# Antibody replacements against a DUF3630 family protein from Hymenobacter

Target sequence: MQIDFIEPWAAVGGEQASIEEELRRELSSDNALYGINLRALGRRVDCDDVLFETLSENVNFRLALVHLTWSGMAELRLWPSTKLFANTEEFVTQMLMDAQGYNS

Starting antibody Fv, with heavy (HC) and light (LC) chains each numbered sequentially: VH: EVQLQQSGVELVRAGSSVKMSCKASGYSLTDAGINWVKQRPGQGLEWIGYNVPSYGFTAYNEKFKGKTTLTVDKSSSTAYMQLRSLTSEDSAVYFCARRDFGSPSSGDKYWGQGTTLTVSS VL: DIQMTQIPSSLSASLGDRVSISCRASQDIDFKVNWYQQKPDGTIKLLIYFTDHLQSGVPSRFSGSGSGTDYSLTISNLEQEDIATYFCQQYNSFPRTFGGGTKLEIK

Computed backbone of the complex, before any changes:
């Protein structure tokens, strides 16, 4: 999947593996993402928001925006905060909202 | 250990420009964003903008566009803020603050000691 | 810009007291609140990020809570070193904005 990220969003670079491992540490069995194979695509450079792509075909979403806490452990209740998108177009709407104020 | 060391006190004339520095030690600026914050005497904090060297991003609070230029020299691990067309309203303490990627980056964990700017007429 | 209304602007309390500081955002900020401490010498440090996550090295007598537009910082068992000004900050919407600050003094 290809997404043309705009500020404050950027494609993940060398930190992809550490981001994916942290997500696995934060997910409890109560989280909708638990047990789903996910790959980090992009992140906001101004906060801990990360965009993941599902690699599974048996789920009803393609992208998940997660606000990581970097606690290094399974989170309870609402965390990590998650927003699901059915397709790239839904995420692009979110990205354009996030970008307001950043361009020249 | 990460430390941010800011340039010292600046006394400048109204209408001129000033360029202050924020030098990172113990860690590279290429891995983190630098935020800049203004604090007028006895008042609160205002976010000025950021520079994120690894992505080449620079963004400004609208209030400071045209007033401010943020740059980074990667080879010296030093961030700079230039203020131009100075007035008495620019007299303040200016802080740099650091975020990380791959760790809690939503808040600024490390802060410089501040640079005090006094603009004289 | 999102306005952060912080109350009280100042407060005076005794050692061992429990105090709370409130921040109200002009719109929902989805838990994206940090709290900072500024000591009398001007040095600033992060206390709490993302509403209620304690920054490494910060004493557990500091805690945060809230949702939607309403957030608070609570300091239990006040100590002399807690003399400072406290600021909330939202980072949900550009630009990041701070509350007006709460100056805490110990009687």
């Amino acid at each position: 999947m290809q997404i043309d990220f705009i500020e404050p969003w950027a494609a993940v670079g060398g930190e992809q593996a550490s981001i994916e491992e942290e997500l696995r540490r934060e997910l409890s069995s109560d989280n909708a993402l638990y047990g789903i194979n996910l790959r980090a695509l992009g992140r906001r450079v101004d906060c801990d928001d990360v965009l993941f792509e599902t690699l599974s075909e048996n789920v009803n979403f393609r992208l998940a925006l997660v606000h990581l806490t970097w606690s290094g452990m399974a989170e309870l209740r609402l965390w990590p905060s998650t927003k699901l998108f059915a397709n790239t177009e839904e995420f692009v709407t979110q990205m354009l909202m996030d970008a307001q104020g950043y361009n020249s | 250990e990460v430390q941010l060391q800011q340039s010292g006190v600046e006394l400048v004339r109204a209408g001129s420009s000033v360029k202050m520095s924020c030098k990172a030690s113990g860690y590279s600026l290429t891995d983190a964003g630098i935020n800049w914050v203004k604090q007028r005497p006895g008042q609160g904090l205002e976010w000025i903008g950021y520079n994120v060297p690894s992505y080449g991003f620079t963004a400004y609070n609208e209030k400071f566009k045209g007033k401010t230029t943020l740059t980074v020299d990667k080879s010296s691990s030093t961030a700079y803020m230039q203020l131009r067309s100075l007035t008495s309203e620019d007299s303040a303490v200016y802080f740099c603050a650091r975020r990380d990627f791959g760790s809690p980056s939503s808040g600024d964990k490390y802060w410089g000691q501040g640079t005090t700017l006094t603009v004289s007429s | 810009d999102i306005q952060m209304t912080q109350i009280p602007s100042s407060l005076s309390a005794s050692l061992g007291d429990r105090v709370s500081i409130s921040c109200r955002a002009s719109q929902d900020i989805d838990f994206k609140v940090n709290w900072y401490q500024q000591k009398p010498d001007g040095t600033i440090k992060l206390l709490i990020y993302f509403t209620d996550h304690l920054q490494s090295g910060v004493p557990s007598r500091f805690s945060g809570s809230g949702s939607g537009t309403d957030y608070s910082l609570t300091i239990s068992n006040l100590e002399q070193e807690d003399i400072a000004t406290y600021f909330c900050q939202q980072y949900n919407s550009f630009p990041r904005t701070f509350g007006g600050g709460t100056k805490l003094e110990i009687k």

All structures and binding outcomes described here were predicted by computation, and none was measured.

## The heavy-chain loops

The first mutant combined HC p.Tyr50Phe with HC p.Ser105Gly and was predicted to impair binding relative to the starting design. In CDR-H2, Tyr50 had hydrogen-bonded to target Glu7 and touched Asp46 and Tyr102. Phenylalanine, lacking the hydroxyl, met only target Val45 and Asp46. In CDR-H3, Gly105 gained a backbone hydrogen bond to target Asp48, while HC Arg99 lost contacts. The missing hydroxyl was a plausible cause, although neither replacement was tested alone.

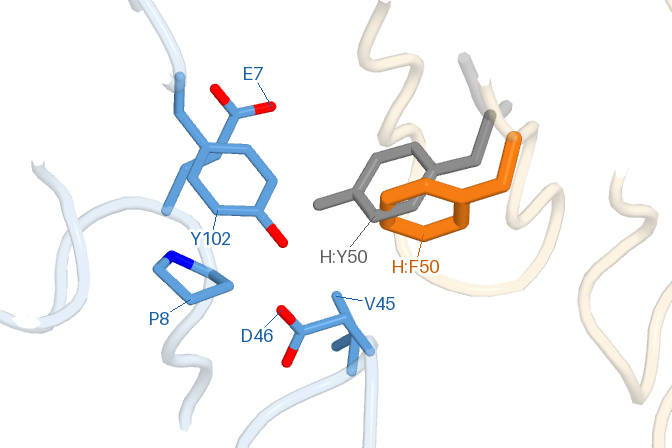
HC p.Tyr50Phe, with the old side chain gray, the new one orange, and target residues including Glu7, Asp46 and Tyr102 blue. Dashes in these pictures mark polar contacts in a single prediction; the text counts only contacts that most of the models share.

HC p.Gly102Met, in CDR-H3, left predicted binding about the same and was not kept. Glycine had only grazed target Trp70, whereas methionine lay against both Trp70 and Glu15. HC Ser106 lost its hydrogen bond to the backbone of target Asp48, perhaps offsetting that gain.

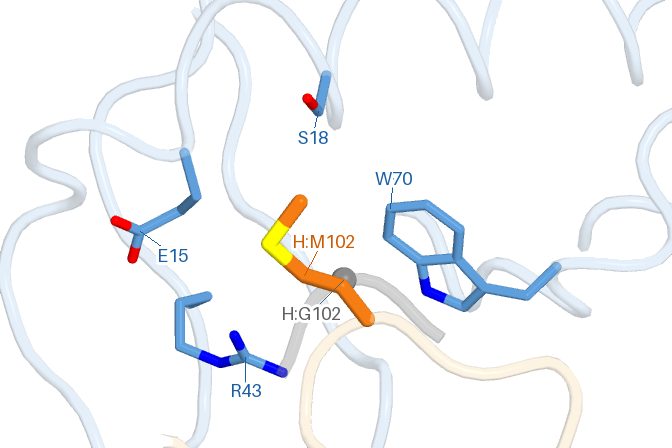
HC p.Gly102Met with target Glu15 and Trp70.

The neighboring replacement HC p.Phe101Tyr was neutral in the calculation and was also set aside. Phenylalanine had rested on target Arg43 and Val45, but tyrosine found no stable partner, suggesting that this packing contributed little.

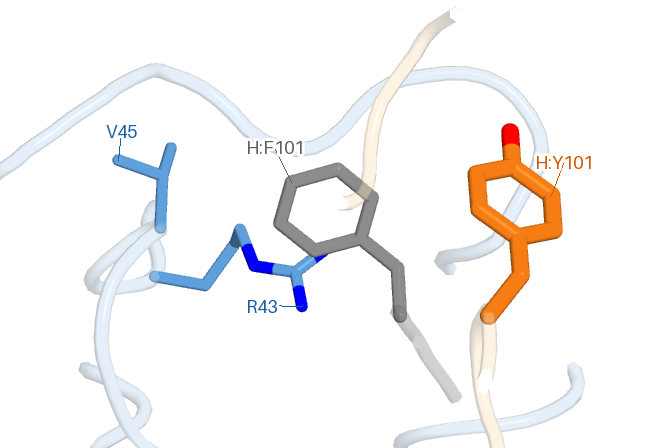
HC p.Phe101Tyr with target Arg43 and Val45.

HC p.Tyr55Ser was strongly disfavored by the calculation. This CDR-H2 tyrosine had covered target Ala10 and Val45 while hydrogen-bonding to Glu15. The mutant could not be placed reliably on the target. Serine retained a hydroxyl, so the ring's surface and reach were probably what it lacked.

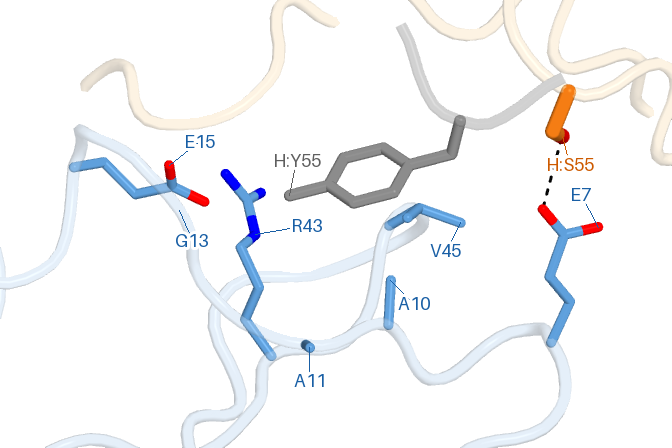
HC p.Tyr55Ser with target Ala10, Glu15 and Val45.

HC p.Tyr50Pro was predicted to impair binding. Proline kept none of the tyrosine's contacts with target Glu7, Asp46 and Tyr102. New interactions elsewhere, including a salt bridge from LC Asp30 to target Lys83, apparently did not compensate.

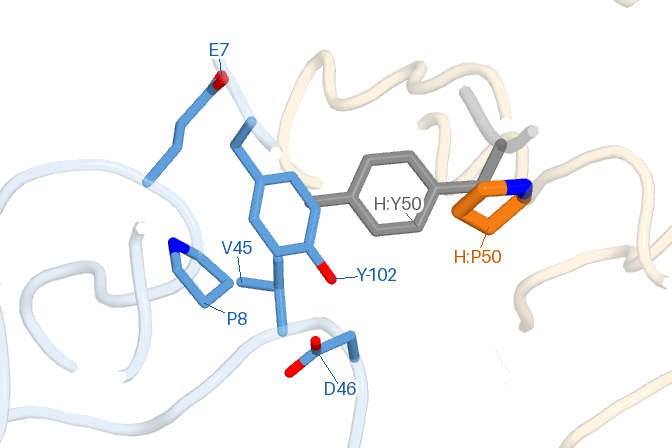
HC p.Tyr50Pro with target Glu7, Asp46 and Tyr102.

Together, HC p.Ala59Pro and HC p.Ser105Val were strongly disfavored. Ala59, in CDR-H2, had sat against target Tyr102, and HC Ser105 had brushed target Asp48. Proline or branched valine might have strained its loop, but no dependable model of the complex emerged. The starting antibody remained the best design so far.

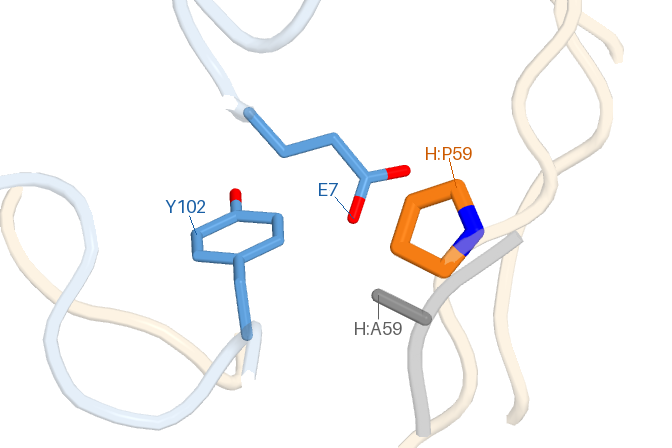
HC p.Ala59Pro with target Glu7 and Tyr102.

## The CDR-L2 region and the heavy-chain loops

HC p.Asp100Glu with LC p.Tyr49Ser was favored by the calculation, and both were carried forward. HC residue 100, in CDR-H3, had no persistent target contact before or after. At LC framework position 49, serine gave up the tyrosine's hydrogen bond to the backbone of target Thr69. The contacts did not explain the gain.

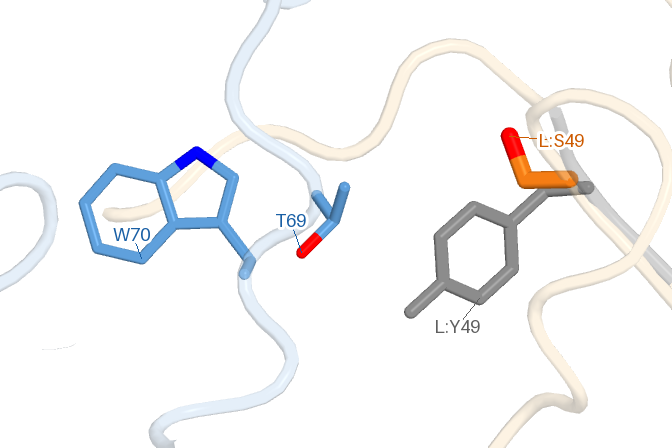
LC p.Tyr49Ser with target Thr69 and Trp70.

Adding HC p.Gly102Met and LC p.Phe50His was predicted to improve binding, giving a new best design so far. Methionine reached target Glu15, Ile19 and Trp70, where glycine had made no lasting contact. In CDR-L2, histidine preserved the phenylalanine's packing with target His67 and Trp79 but left Thr69. Methionine alone had been neutral in the starting antibody, so the gain may have required the smaller, more polar ring, although histidine was never tested separately.

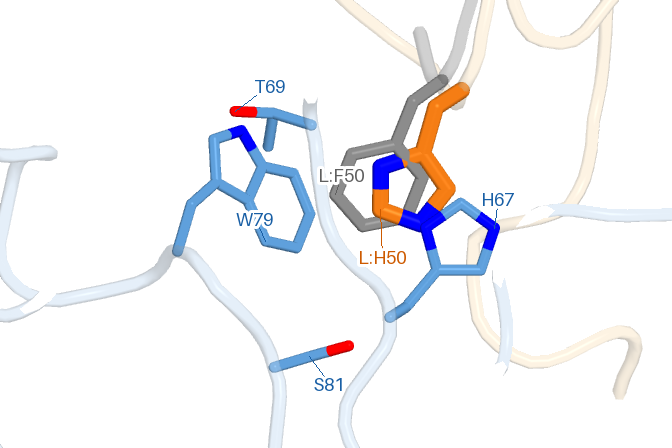
LC p.Phe50His with target His67, Thr69 and Trp79.

The mutant carrying HC p.Tyr50Asp and HC p.Ala59Tyr was disfavored. Tyr59 kept the alanine's contact with target Tyr102 and added Glu7, but HC Asp50 lost the original tyrosine's packing and its hydrogen bond to that glutamate. A carboxylate was probably ill suited to the acidic surroundings of target Glu7 and Asp46, though its effect was not isolated.

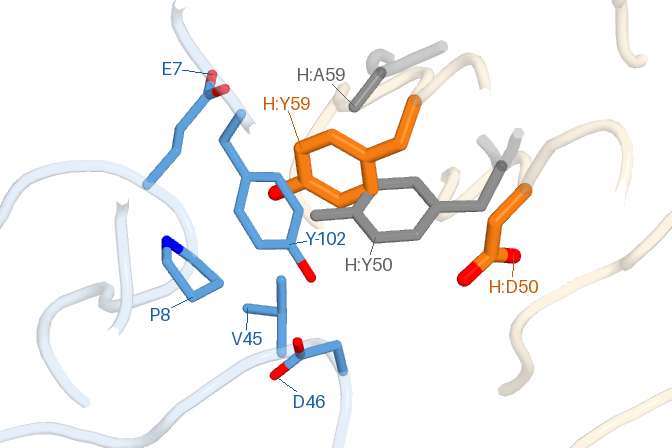
HC p.Tyr50Asp and HC p.Ala59Tyr with target Glu7, Asp46 and Tyr102.

LC p.His53Leu, in CDR-L2, was predicted to improve binding and joined the best design so far. Histidine had touched target Thr69 and Trp79, whereas leucine touched only Thr69. Elsewhere, HC Arg99 gained a hydrogen bond to the backbone of target Cys47, and HC Ser106 to target Asp48. Leucine may have suited the threonine's methyl group or allowed CDR-H3 to settle more closely.

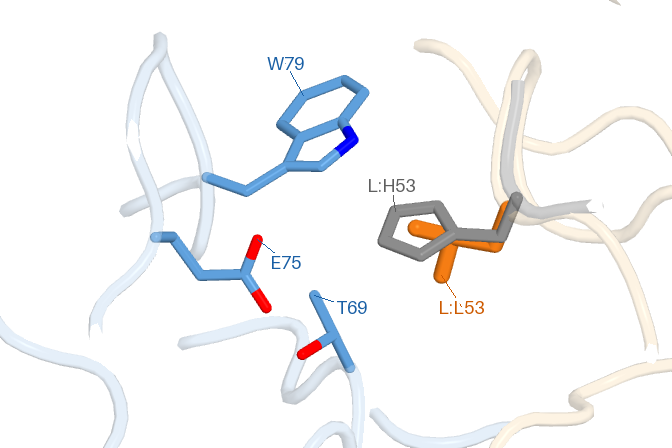
LC p.His53Leu with target Thr69, Glu75 and Trp79.

## CDR-L3 and the surrounding loops

Combining LC p.Leu53Tyr with LC p.Tyr91Ile was predicted to impair binding severely. Leu53 had contacted target Thr69. Tyr91, in CDR-L3, had lain against target Cys47 and hydrogen-bonded to His67, a bond that an isoleucine side chain could not supply. Without a reliable model of the mutant complex, or separate tests, neither replacement could be singled out.

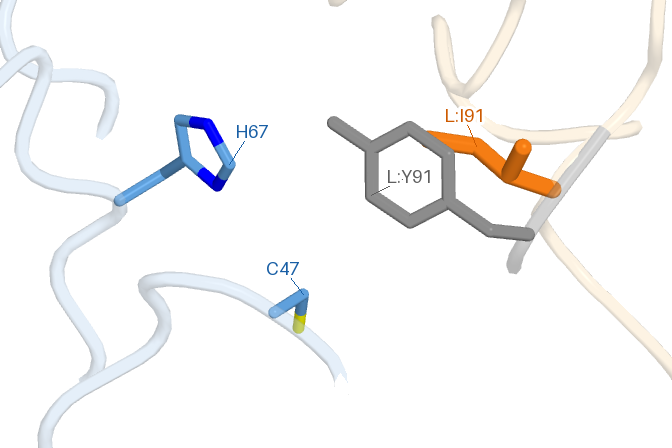
LC p.Tyr91Ile with target Cys47 and His67.

LC p.Asp52Asn with LC p.Phe94Arg was strongly disfavored. In CDR-L2, asparagine retained the aspartate's hydrogen bond and packing with target Trp79. In CDR-L3, arginine stayed against target Tyr102 and formed a salt bridge with Glu7, but lost Gly101. The bridge between LC Asp30 and target Lys83 also disappeared. The new charge pair seemingly could not offset these losses.

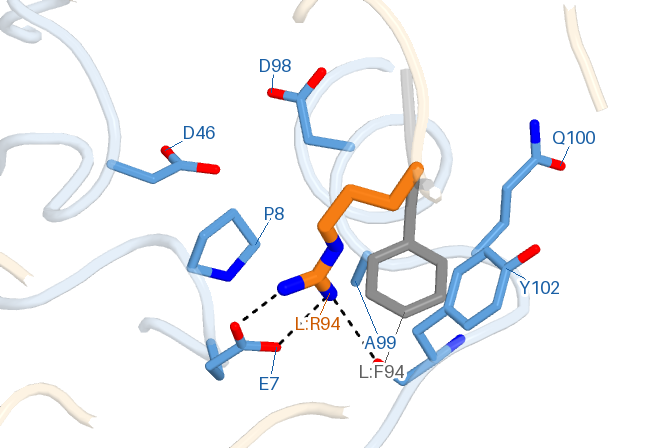
LC p.Phe94Arg with target Glu7 and Tyr102.

On its own, LC p.Phe94Leu was predicted to impair binding. Leucine contacted target Tyr102 but no longer Gly101, and HC Arg99 lost its hydrogen bond to the backbone of target Cys47. Hydrophobicity alone appeared insufficient where the flat phenyl ring had fitted.

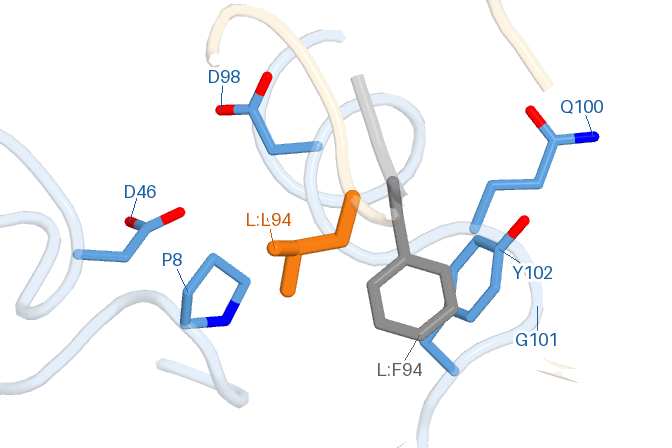
LC p.Phe94Leu with target Gly101 and Tyr102.

HC p.Pro104His made no appreciable difference to the prediction and was not retained. This CDR-H3 position exchanged contact with target Trp70 for contact with Ser71, apparently an even trade.

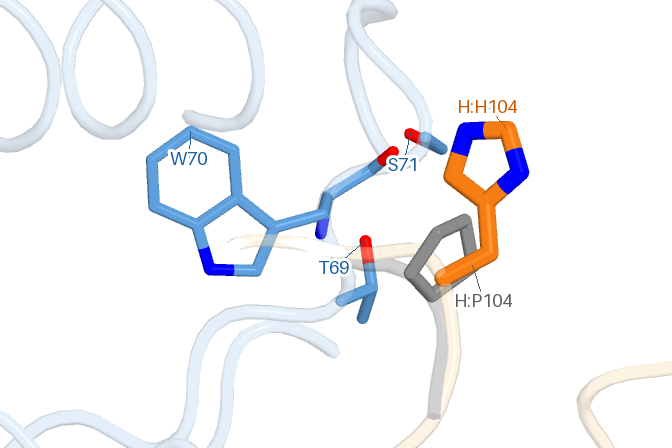
HC p.Pro104His with target Trp70 and Ser71.

LC p.Asp52Phe was disfavored by the calculation. Phenylalanine spread across target Leu78 and Trp79 but could not reproduce the aspartate's hydrogen bond to Trp79, and LC Asp30 lost its salt bridge to target Lys83. These polar interactions seemed worth more than the added nonpolar surface.

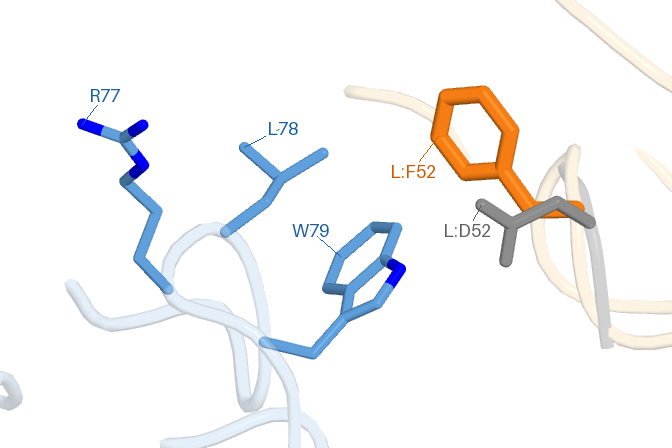
LC p.Asp52Phe with target Leu78 and Trp79.

For LC p.Phe31Met with LC p.Phe94Trp, the calculation predicted greatly impaired binding. Methionine in CDR-L1 still met target Trp79, and the new tryptophan still met target Gly101 and Tyr102, although HC Ser106 lost a hydrogen bond to target Asp48. The largely preserved contacts did not account for so large an effect.

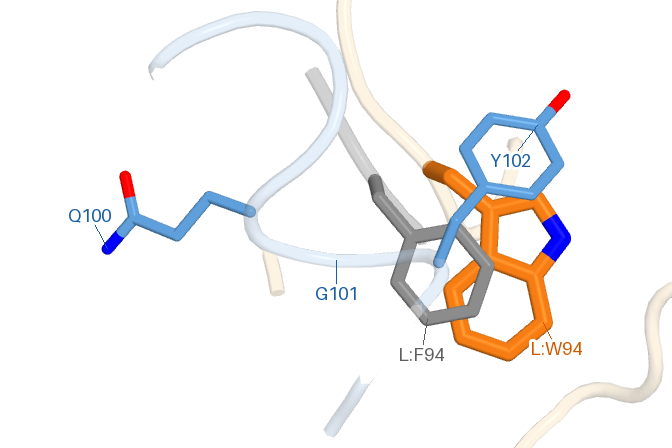
LC p.Phe94Trp with target Gln100, Gly101 and Tyr102.

The CDR-L3 pair LC p.Asn92Gln and LC p.Arg96Lys was neither favored nor disfavored and was not adopted. Glutamine, like asparagine, only skimmed target Arg44. Lysine lost the arginine's hydrogen bond to the backbone of target Asp46, while HC Met102 gained contact with target Ile19. That bond was perhaps dispensable, or its loss was compensated.

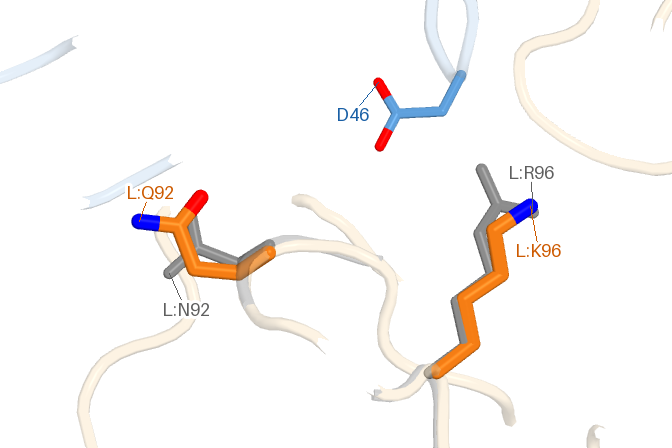
LC p.Asn92Gln and LC p.Arg96Lys with target Asp46.

HC p.Met102Pro with LC p.Phe94Leu was strongly disfavored. Proline kept the methionine's contact with target Trp70 but not Glu15, while leucine this time touched both target Gly101 and Tyr102. Hydrogen bonds from HC Tyr55 to target Glu15 and from the LC Tyr91 backbone to target Arg44 were lost. Because leucine alone had cost less, proline probably added to the penalty, perhaps by constraining CDR-H3.

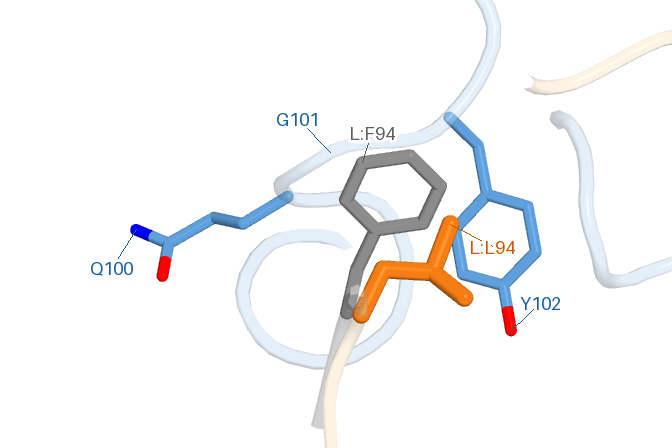
LC p.Phe94Leu with target Gln100, Gly101 and Tyr102.

## The whole interface

The best design overall carried HC p.Asp100Glu, HC p.Gly102Met, LC p.Tyr49Ser, LC p.Phe50His and LC p.His53Leu. The calculation strongly favored it over the starting antibody and modelled its interface with confidence.

Final sequences: VH: EVQLQQSGVELVRAGSSVKMSCKASGYSLTDAGINWVKQRPGQGLEWIGYNVPSYGFTAYNEKFKGKTTLTVDKSSSTAYMQLRSLTSEDSAVYFCARREFMSPSSGDKYWGQGTTLTVSS VL: DIQMTQIPSSLSASLGDRVSISCRASQDIDFKVNWYQQKPDGTIKLLISHTDLLQSGVPSRFSGSGSGTDYSLTISNLEQEDIATYFCQQYNSFPRTFGGGTKLEIK

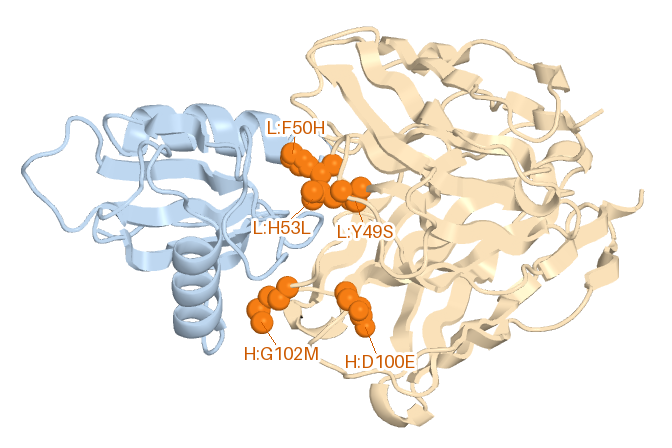
The final complex, with the target pale blue, the antibody pale orange and the replaced side chains as orange spheres.

The predictions favored aromatic side chains at the main anchoring positions. Single replacements supported tyrosine at HC 55 and HC 50, combining ring packing with hydrogen bonds to target Glu15 and Glu7, respectively, and phenylalanine at LC 94 against target Gly101 and Tyr102. They also supported leucine at LC 53 beside target Thr69 and hydrogen-bonding aspartate at LC 52 beside target Trp79.

Support for flexible HC Met102 near target Trp70, and for the polar rings of LC His50 and LC Tyr91 at target His67, came only from paired replacements. HC Arg99 and HC Ser106 supplied polar contacts to the target loop spanning Val45 to Asp48 but were never varied.

The calculation argued against shortening HC Tyr55, removing the phenol at HC 50, replacing LC Phe94 with leucine, arginine or tryptophan, and placing proline at HC 50, 59 or 102, although several of these were tested only in pairs. Overall, it tended to favor designs that kept the fitted rings and their hydrogen bonds while adjusting the residues around them.